Client: The target is the anti-CBASS protein Acb1, a phage enzyme that degrades bacterial cyclic nucleotide immune signals.

Its sequence: MMEFKDFSTGLYVAAKFSELTLDALEELQRSLRVPNPVPREKIHSTICYSRVNVPYVPSSGSFEVASSGHLEVWKTQDGSTLVLVLDSEYLRCRHMYARALGATHDFDDYTPHITLSYNVGPLSFSGDVQIPVVLDREYKEPLKLDWADDLK

The starting design, a 94-residue minibinder: MSESSRDRRRIVLRVARTIRSLAREDLSPAEIIERFEDIVDELKATGGDDLLYAFNYAEHTFEYLYVDSPPPTPSIRELLNRIADELEERVRRR

Computed backbone of the complex, before any changes:
């Protein structure tokens, strides 16, 4: 029986971070002279983008989920994105929790990361980063896809 | 069809047209994200809830498929038009 599968509504879950972490990330963006830096209020790490809704329960509490990561530039067809790839077992486990509930994921792998810029042009960035990554909260919202489902 | 259903259909089609307009502007990935975020922030401020849901879906889907997509990725124009096509199809099949 598929009564709880909602093909018209998906699920989005992201980690949001403490002021301490946001301060550290802004300093990282500044010291590296990152072009087009993602604004403080938009900084996040996606845990789950699912094409179906599942009964994901956001974790309670605030705690450190990583203390290090490394910089990568992810080349896309039209540009280059700078990410901080997180050494976070916590985020990997949260993604797997969502998957165990039946959440979808379009790709083979999940790489927990924070996007620092969506366009760094031709610049290269690399290296390990020691940084306090402290979870403030998990943010959950539906991805509403069925806006006419109540039509008869 | 109820008046609220016709209103929601019209709103979603307006979102799809907006997305297709963005696709024609030859914007960078950062500019696309910024435009979506500006639209969402404006809608939150003016209480446009139905448009908010449509743009929020489009923004998350663009980010997911653009940043997390394995190479080769679609072009920005191709991806935005695919999102607009999906929105239009969901409304028309009702």
């Amino acid at each position: 029986m598929m009564e709880f599968k909602d093909f018209s509504t998906g699920l989005y879950v992201a980690a949001k971070f403490s002021e301490l972490t946001l301060d550290a990330l802004e300093e990282l963006q500044r010291s590296l002279r990152v072009p087009n830096p993602v604004p403080r209020e938009k900084i996040h790490s996606t845990i789950c983008y699912s094409r179906v809704n599942v009964p994901y329960v956001p974790s309670s509490g605030s705690f450190e989920v990583a203390s290090s990561g490394h910089l990568e530039v992810w080349k896309t067809q039209d540009g280059s994105t700078l990410v901080l790839v997180l050494d976070s077992e916590y985020l990997r486990c949260r993604h797997m929790y969502a998957r165990a509930l039946g959440a979808t994921h379009d790709f083979d792998d999940y790489t927990p990361h924070i996007t620092l810029s969506y366009n760094v042009g031709p610049l290269s960035f690399s290296g390990d980063v020691q940084i306090p990554v402290v979870l403030d909260r998990e943010y959950k919202e539906p991805l509403k896809l069925d806006w006419a489902d109540d039509l008869k | 069809m109820s008046e609220s259903s016709r209103d929601r259909r019209r709103i979603v089609l307006r979102v799809a047209r907006t997305i297709r307009s963005l696709a024609r502007e030859d914007l960078s990935p950062a500019e696309i994200i910024e435009r979506f975020e500006d639209i969402v922030d404006e809608l939150k401020a003016t209480g446009g809830d139905d448009l908010l849901y449509a743009f929020n879906y489009a923004e998350h889907t663009f980010e997911y498929l653009y940043v997390d997509s394995p190479p080769p990725t679609p072009s920005i124009r191709e991806l935005l038009n695919r999102i607009a096509d999906e929105l239009e199809e969901r409304v028309r099949r009702r």

What is the site like?

Consultant: All structures and outcomes here are computed, not measured. The binder's third helix lies against an aromatic surface formed by the target's Tyr12, Tyr49, Trp74, Phe107 and Tyr118. Other contacts reach the target's Lys42, its loop at Gln77 and Asp78, and its tail around Trp147. Each variant is compared with the reference, the best design so far.

Client: What happens with phenylalanine in place of Ser69?

Consultant: This binder loop serine rests against the target's Phe107. The variant is a poorer predicted binder and is set aside. The ring also reaches the target's His105, Tyr110 and His113, but the binder shifts and loses contacts with target Tyr49, Gln77 and Leu145. Accommodating it probably costs more than it gains.

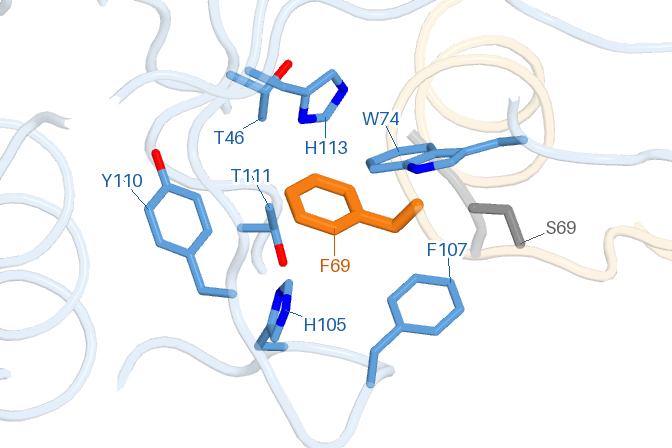
Phenylalanine (orange) in place of Ser69 (gray), with the old binder laid onto the new pose and target His105, Phe107, Tyr110 and His113 in blue. Throughout, dashed lines are the polar contacts of just the one model drawn; only those that persist from model to model count as bonds in the text.

Client: And tryptophan in place of Tyr64?

Consultant: Tyr64, in helix 3, nestles among the target's Tyr49, His105, Asp106 and Phe107, hydrogen bonding to His105 and the Asp106 backbone. Predicted binding is far weaker, with no reliable bound arrangement. The larger ring may not fit this pocket.

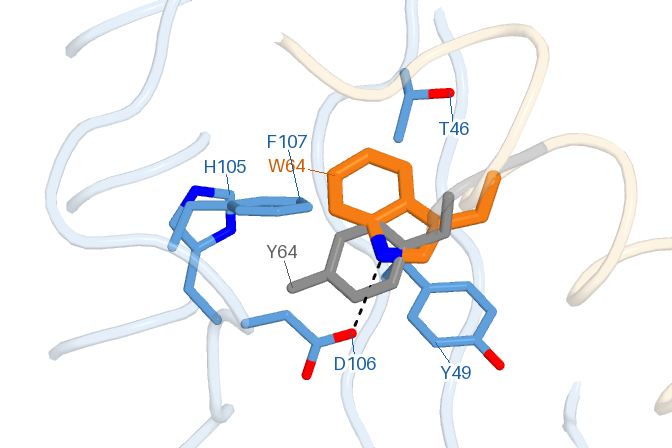
Tryptophan in place of Tyr64, with target Tyr49, His105, Asp106 and Phe107.

Client: What about aspartate in place of Glu63?

Consultant: This helix 3 glutamate lies against the target's Tyr118 and hydrogen bonds to it. The replacement is expected to reduce affinity. Aspartate bonds to the target's His44 instead, while binder Arg8 loses its salt bridge to target Asp150 and binder His60 leaves target Tyr49. Holding the charge closer to the helix may disturb how the binder sits.

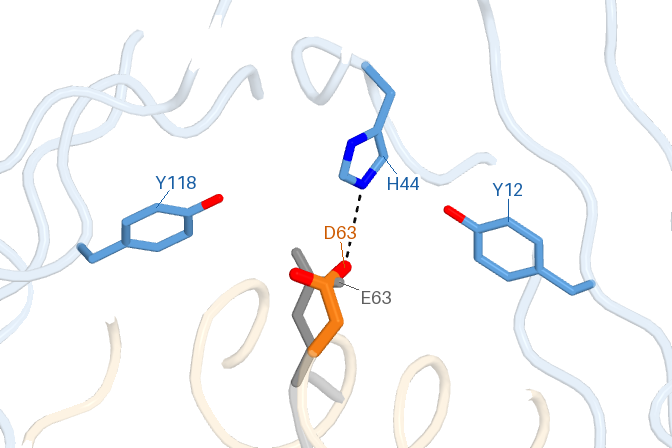
Aspartate in place of Glu63, with target Tyr12, His44 and Tyr118.

Client: Phenylalanine in place of Tyr53?

Consultant: Tyr53, in helix 3, leans on the target's Lys144. Predicted binding is weaker. Phenylalanine keeps that contact, though the distant binder Thr73 loses its hydrogen bond to the target's Gln77 backbone. The contacts do not explain why the hydroxyl matters.

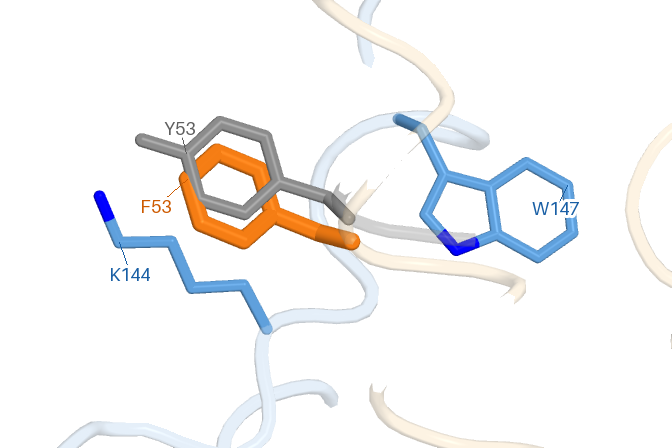
Phenylalanine in place of Tyr53, with target Lys144 and Trp147.

Client: How about tryptophan in place of Tyr64, aspartate in place of Pro70 and tyrosine in place of Arg94?

Consultant: Tyr64 fills the pocket by the target's Tyr49, loop residue Pro70 meets target Phe107, and the terminal Arg94 grazes target Leu151. This is a much poorer predicted binder, with no dependable placement. The tryptophan could account for that, given its effect alone.

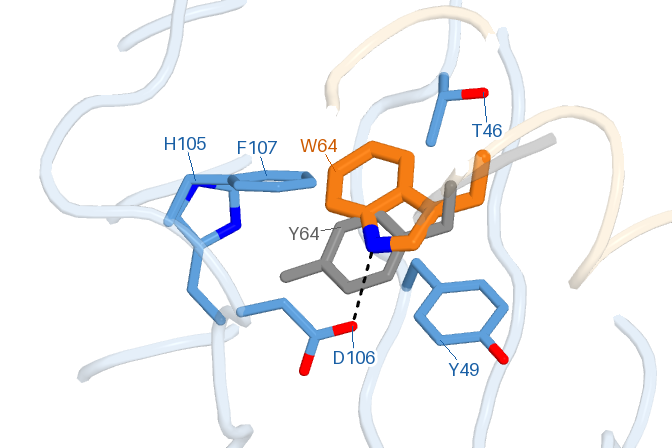
Tryptophan in place of Tyr64, with target Thr46, Tyr49, His105, Asp106 and Phe107.

Client: And alanine in place of Tyr64?

Consultant: The tyrosine supplies both packing and hydrogen bonds around the target's His105 and Asp106. Alanine is expected to reduce affinity sharply, and no convincing complex emerges. A methyl group presumably leaves the pocket empty and its polar groups unpaired.

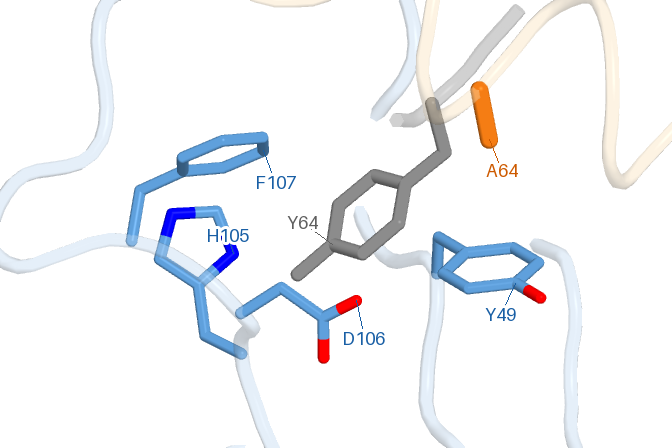
Alanine in place of Tyr64, with target Tyr49, His105, Asp106 and Phe107.

Client: What of asparagine in place of Asp41, leucine in place of Glu63 and isoleucine in place of Arg90?

Consultant: Asp41, in helix 2, forms a salt bridge with target Lys42, and Glu63 bonds to target Tyr118. Arg90, in helix 4, touches target Leu145 and bonds to its backbone. Predicted binding is about the same, so the reference stays. Of the new residues, only isoleucine keeps a steady contact, with Leu145. Hydrogen bonds to target Gln77 go too, while binder Tyr66 gains target Thr81. Either the lost polar contacts matter little or the effects cancel.

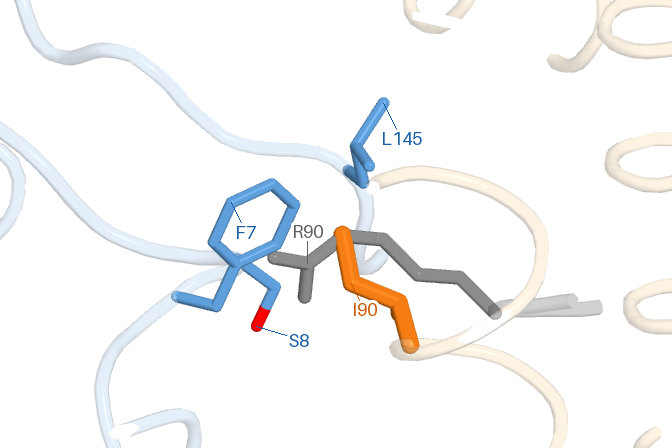
Isoleucine in place of Arg90, with target Phe7, Ser8 and Leu145.

Client: Serine in place of Glu63, isoleucine in place of Pro70 and serine in place of Thr73?

Consultant: The original residues contact the target's Tyr118, Phe107 and Gln77 backbone, respectively. The variant is a far poorer predicted binder whose position is uncertain. Losing proline may loosen the loop after helix 3, but no single replacement can be blamed.

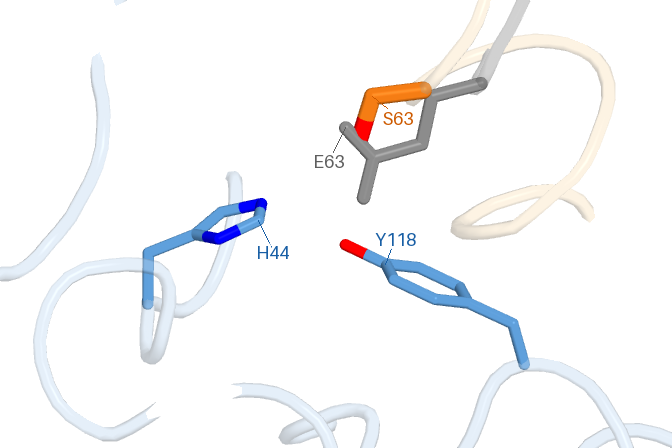
Serine in place of Glu63, with target His44 and Tyr118.

Client: What about glutamate in place of Tyr64, glutamine in place of Tyr66 and glutamate in place of Asp68?

Consultant: All are in helix 3. Tyr64 occupies its pocket, Tyr66 bonds to the target's Thr76 and Gly79 backbone, and Asp68 skims target Trp74, Phe107 and His113. Predicted binding is much weaker, without a trustworthy pose. Removing two rings and placing an acid near target Asp106 could both contribute.

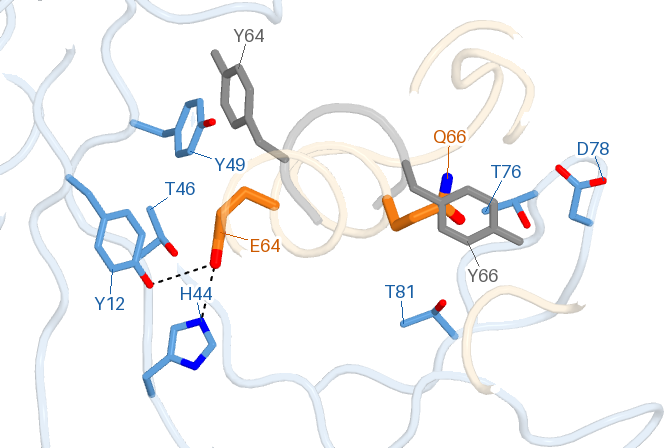
Glutamate in place of Tyr64 and glutamine in place of Tyr66, with target Tyr49, Thr76, Asp78 and Thr81.

Client: Aspartate in place of Leu65?

Consultant: This helix 3 leucine only brushes the target's Arg51 and Asp106. The replacement is expected to reduce affinity greatly, and the binder cannot be placed reliably. Leucine may support the binder's own fold, where a charged residue with low helix propensity would fit badly.

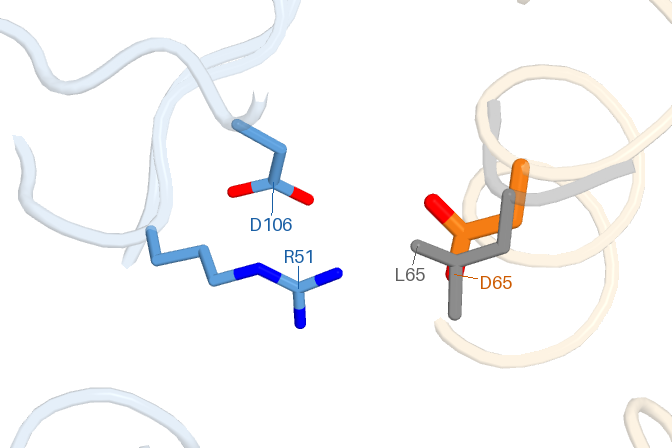
Aspartate in place of Leu65, with target Arg51 and Asp106.

Client: Glycine in place of Ala54?

Consultant: Ala54, in helix 3, sits against the target's Trp147. Glycine gives a much poorer predicted binder with no settled pose. It removes a small hydrophobic contact and probably destabilizes the helix.

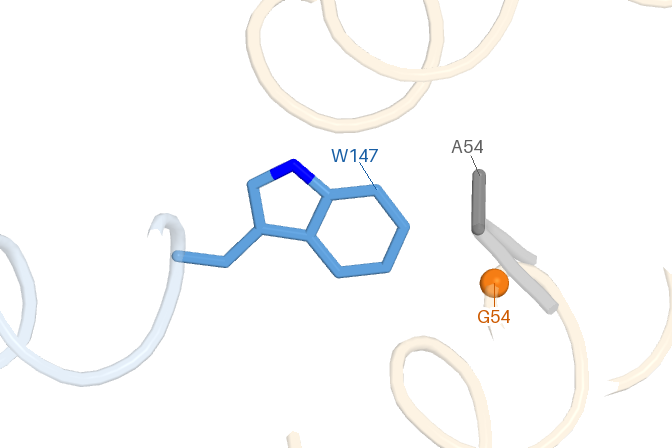
Glycine in place of Ala54, with target Trp147.

Client: Phenylalanine in place of Glu34?

Consultant: Glu34, in helix 2, has no lasting contact with the target. The replacement is expected to enhance affinity, and this variant becomes the reference. The ring lies on target Pro39, and binder Ala30 gains target Asn36, although binder Arg8 loses its salt bridge to target Asp150. Aromatic rings pair well with proline, which likely extends the interface here.

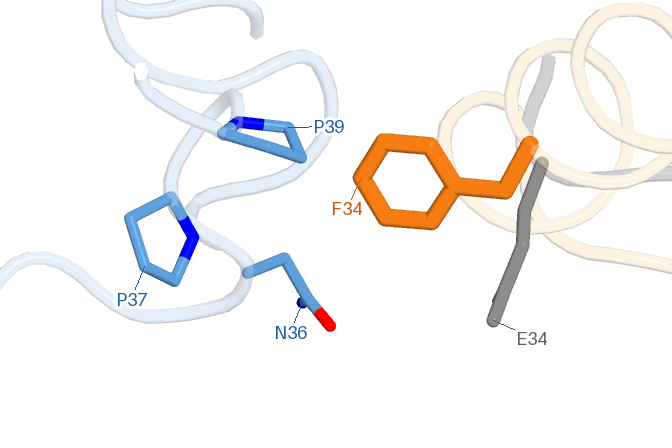
Phenylalanine in place of Glu34, with target Asn36, Pro37 and Pro39.

Client: With Phe34 carried forward, what about tyrosine in place of Ser75?

Consultant: This loop serine hydrogen bonds through its backbone to the target's Gln77. Predicted binding is far weaker, and the complex is poorly defined. A bulky ring may crowd the loop or alter the shape that this bond requires.

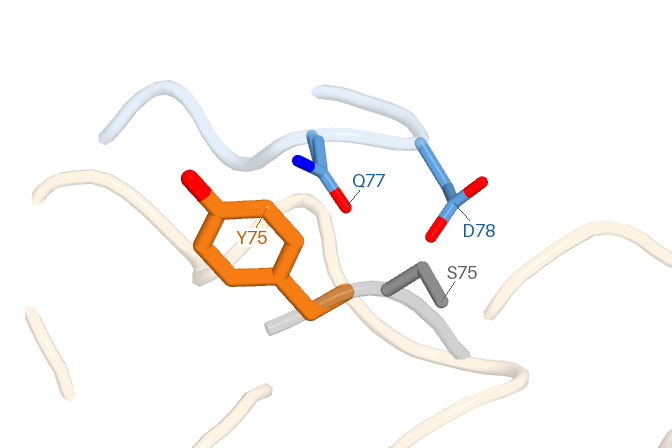
Tyrosine in place of Ser75, with the variant laid onto the earlier design's pose beside target Gln77 and Asp78.

Client: Leucine in place of His60, glutamine in place of Glu63 and histidine in place of Tyr64?

Consultant: His60, in helix 3, contacts the target's Tyr12, Tyr49 and Leu143 and bonds to its Glu141. Glu63 now bonds to target His44 and Tyr118, and Tyr64 holds its pocket. The result is a far poorer predicted binder. Leucine packs nearby without the Glu141 bond, glutamine bonds to target Tyr12 and His44, and histidine bonds to target Asp106. The binder also shifts. The missing Glu141 bond is a plausible cause, though it is not isolated.

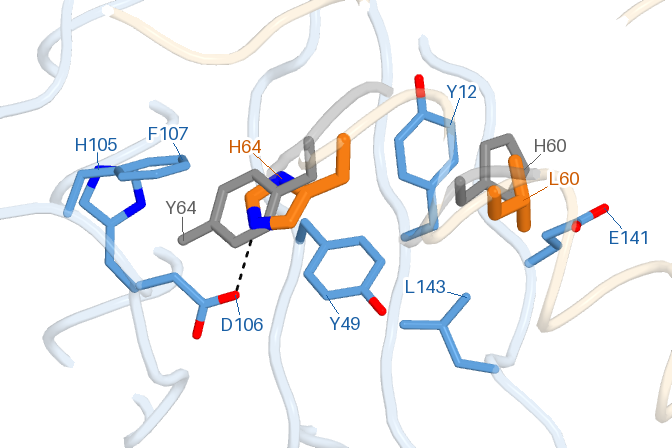
Histidine in place of Tyr64 and leucine in place of His60, with target Tyr12, Tyr49, Asp106 and Glu141.

Client: Arginine in place of Ala30?

Consultant: Ala30, in helix 2, tucks against the target's Asn36 and Tyr118. Arginine is expected to reduce affinity substantially. It makes only glancing contact with those residues and target Pro37, and binder Val67 loses target Trp74. The space seems too tight for a long, charged side chain.

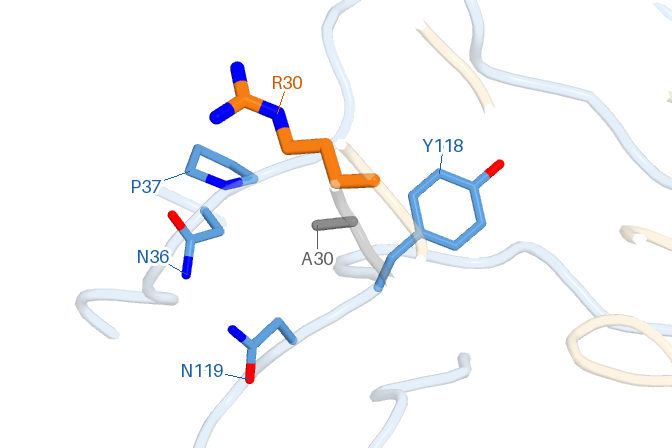
Arginine in place of Ala30, with target Asn36, Pro37, Tyr118 and Asn119.

Client: Glutamine in place of Glu63, histidine in place of Tyr64 and alanine in place of Ile76?

Consultant: Glu63 bonds to target His44 and Tyr118, and Tyr64 to target His105 and Asp106. Ile76, in helix 4, touches target Asp78 and bonds to it through the binder backbone. Predicted binding is stronger, and all three replacements enter the reference.

Histidine sits among target Tyr49, Asp106 and Phe107 and bonds to Asp106. Glutamine just grazes Tyr118, and alanine keeps the backbone bond. Elsewhere the binder gains packing with target Asn36, Asp78 and Ala148 and loses some with Tyr49, Trp74 and Lys144. Histidine plausibly fits as a polar ring no larger than tyrosine, but the credit belongs to the set. The earlier variant with Gln63 and His64 differs at both 60 and 76, so the value of keeping His60 remains an inference.

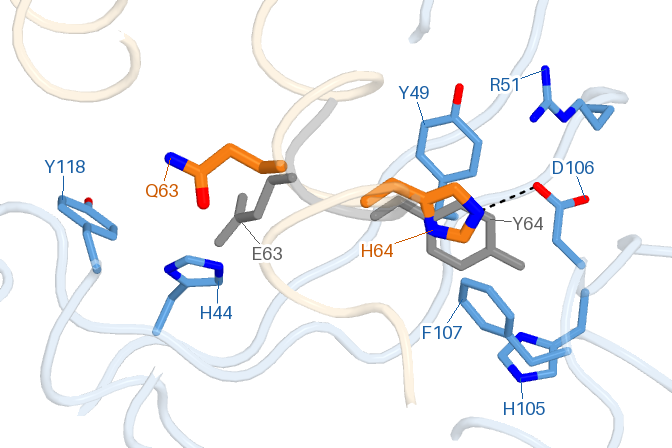
Histidine in place of Tyr64 and glutamine in place of Glu63, with target His44, Tyr49, Asp106, Phe107 and Tyr118.

Client: Asparagine in place of Asp41, phenylalanine in place of Ser69 and serine in place of Pro70?

Consultant: Asp41 pairs with the target's Lys42, while both loop residues rest on its Phe107. Predicted binding is much weaker, with no credible pose. The loop replacements are the likelier cause, since Phe69 is unfavorable alone and Asn41 appears in a neutral combination.

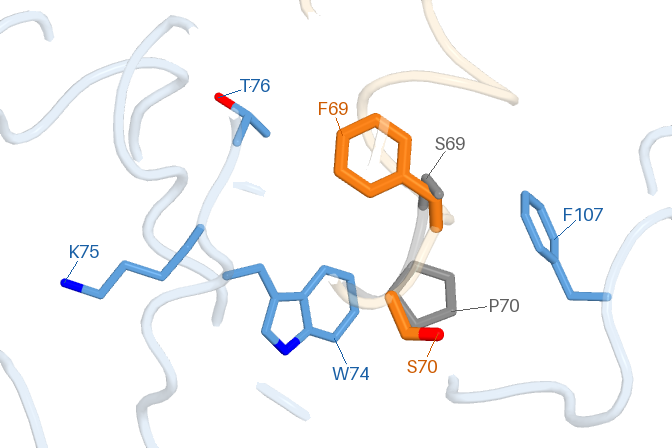
Phenylalanine in place of Ser69 and serine in place of Pro70, with target Trp74, Lys75, Thr76 and Phe107.

Client: Which design is best overall?

Consultant: The one carrying Phe34, Gln63, His64 and Ala76. It is a far better predicted binder than the start, with a confidently modelled interface.

Its sequence: MSESSRDRRRIVLRVARTIRSLAREDLSPAEIIFRFEDIVDELKATGGDDLLYAFNYAEHTFQHLYVDSPPPTPSARELLNRIADELEERVRRR

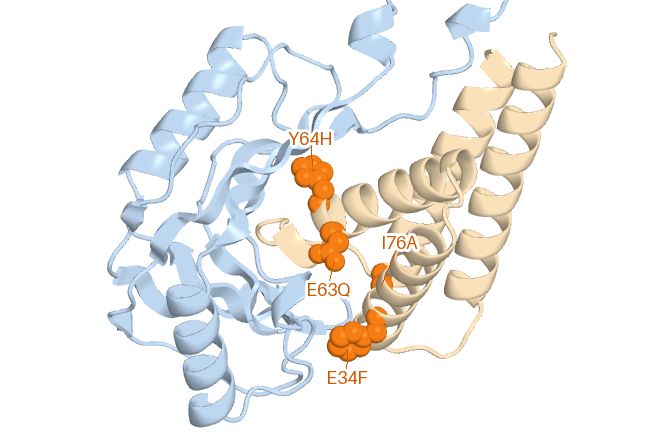
The whole final complex, with the target pale blue, the binder pale orange and side chains that differ from the start as orange spheres.

Client: So what does this target want from a binder?

Consultant: The predictions favor an interface centered on helix 3, with rings that both pack and hydrogen bond. That means tyrosine or, in the right combination, histidine at 64 beside target Asp106, along with His60 facing target Glu141 and Tyr66 facing target Thr76. They also favor an aromatic ring at 34 over target Pro39, alanine at 30 and 54, and keeping Tyr53 and Leu65. Position 63 can lose its charge in some combinations, though aspartate there is disfavored.

The best predicted binder retains Ser69 and Pro70 against target Phe107, and backbone bonds from positions 73, 75 and 76 to target Gln77 and Asp78. The predictions argue against tryptophan or alanine at 64, glycine at 54, aspartate at 65, and bulky side chains at 30, 69 or 75.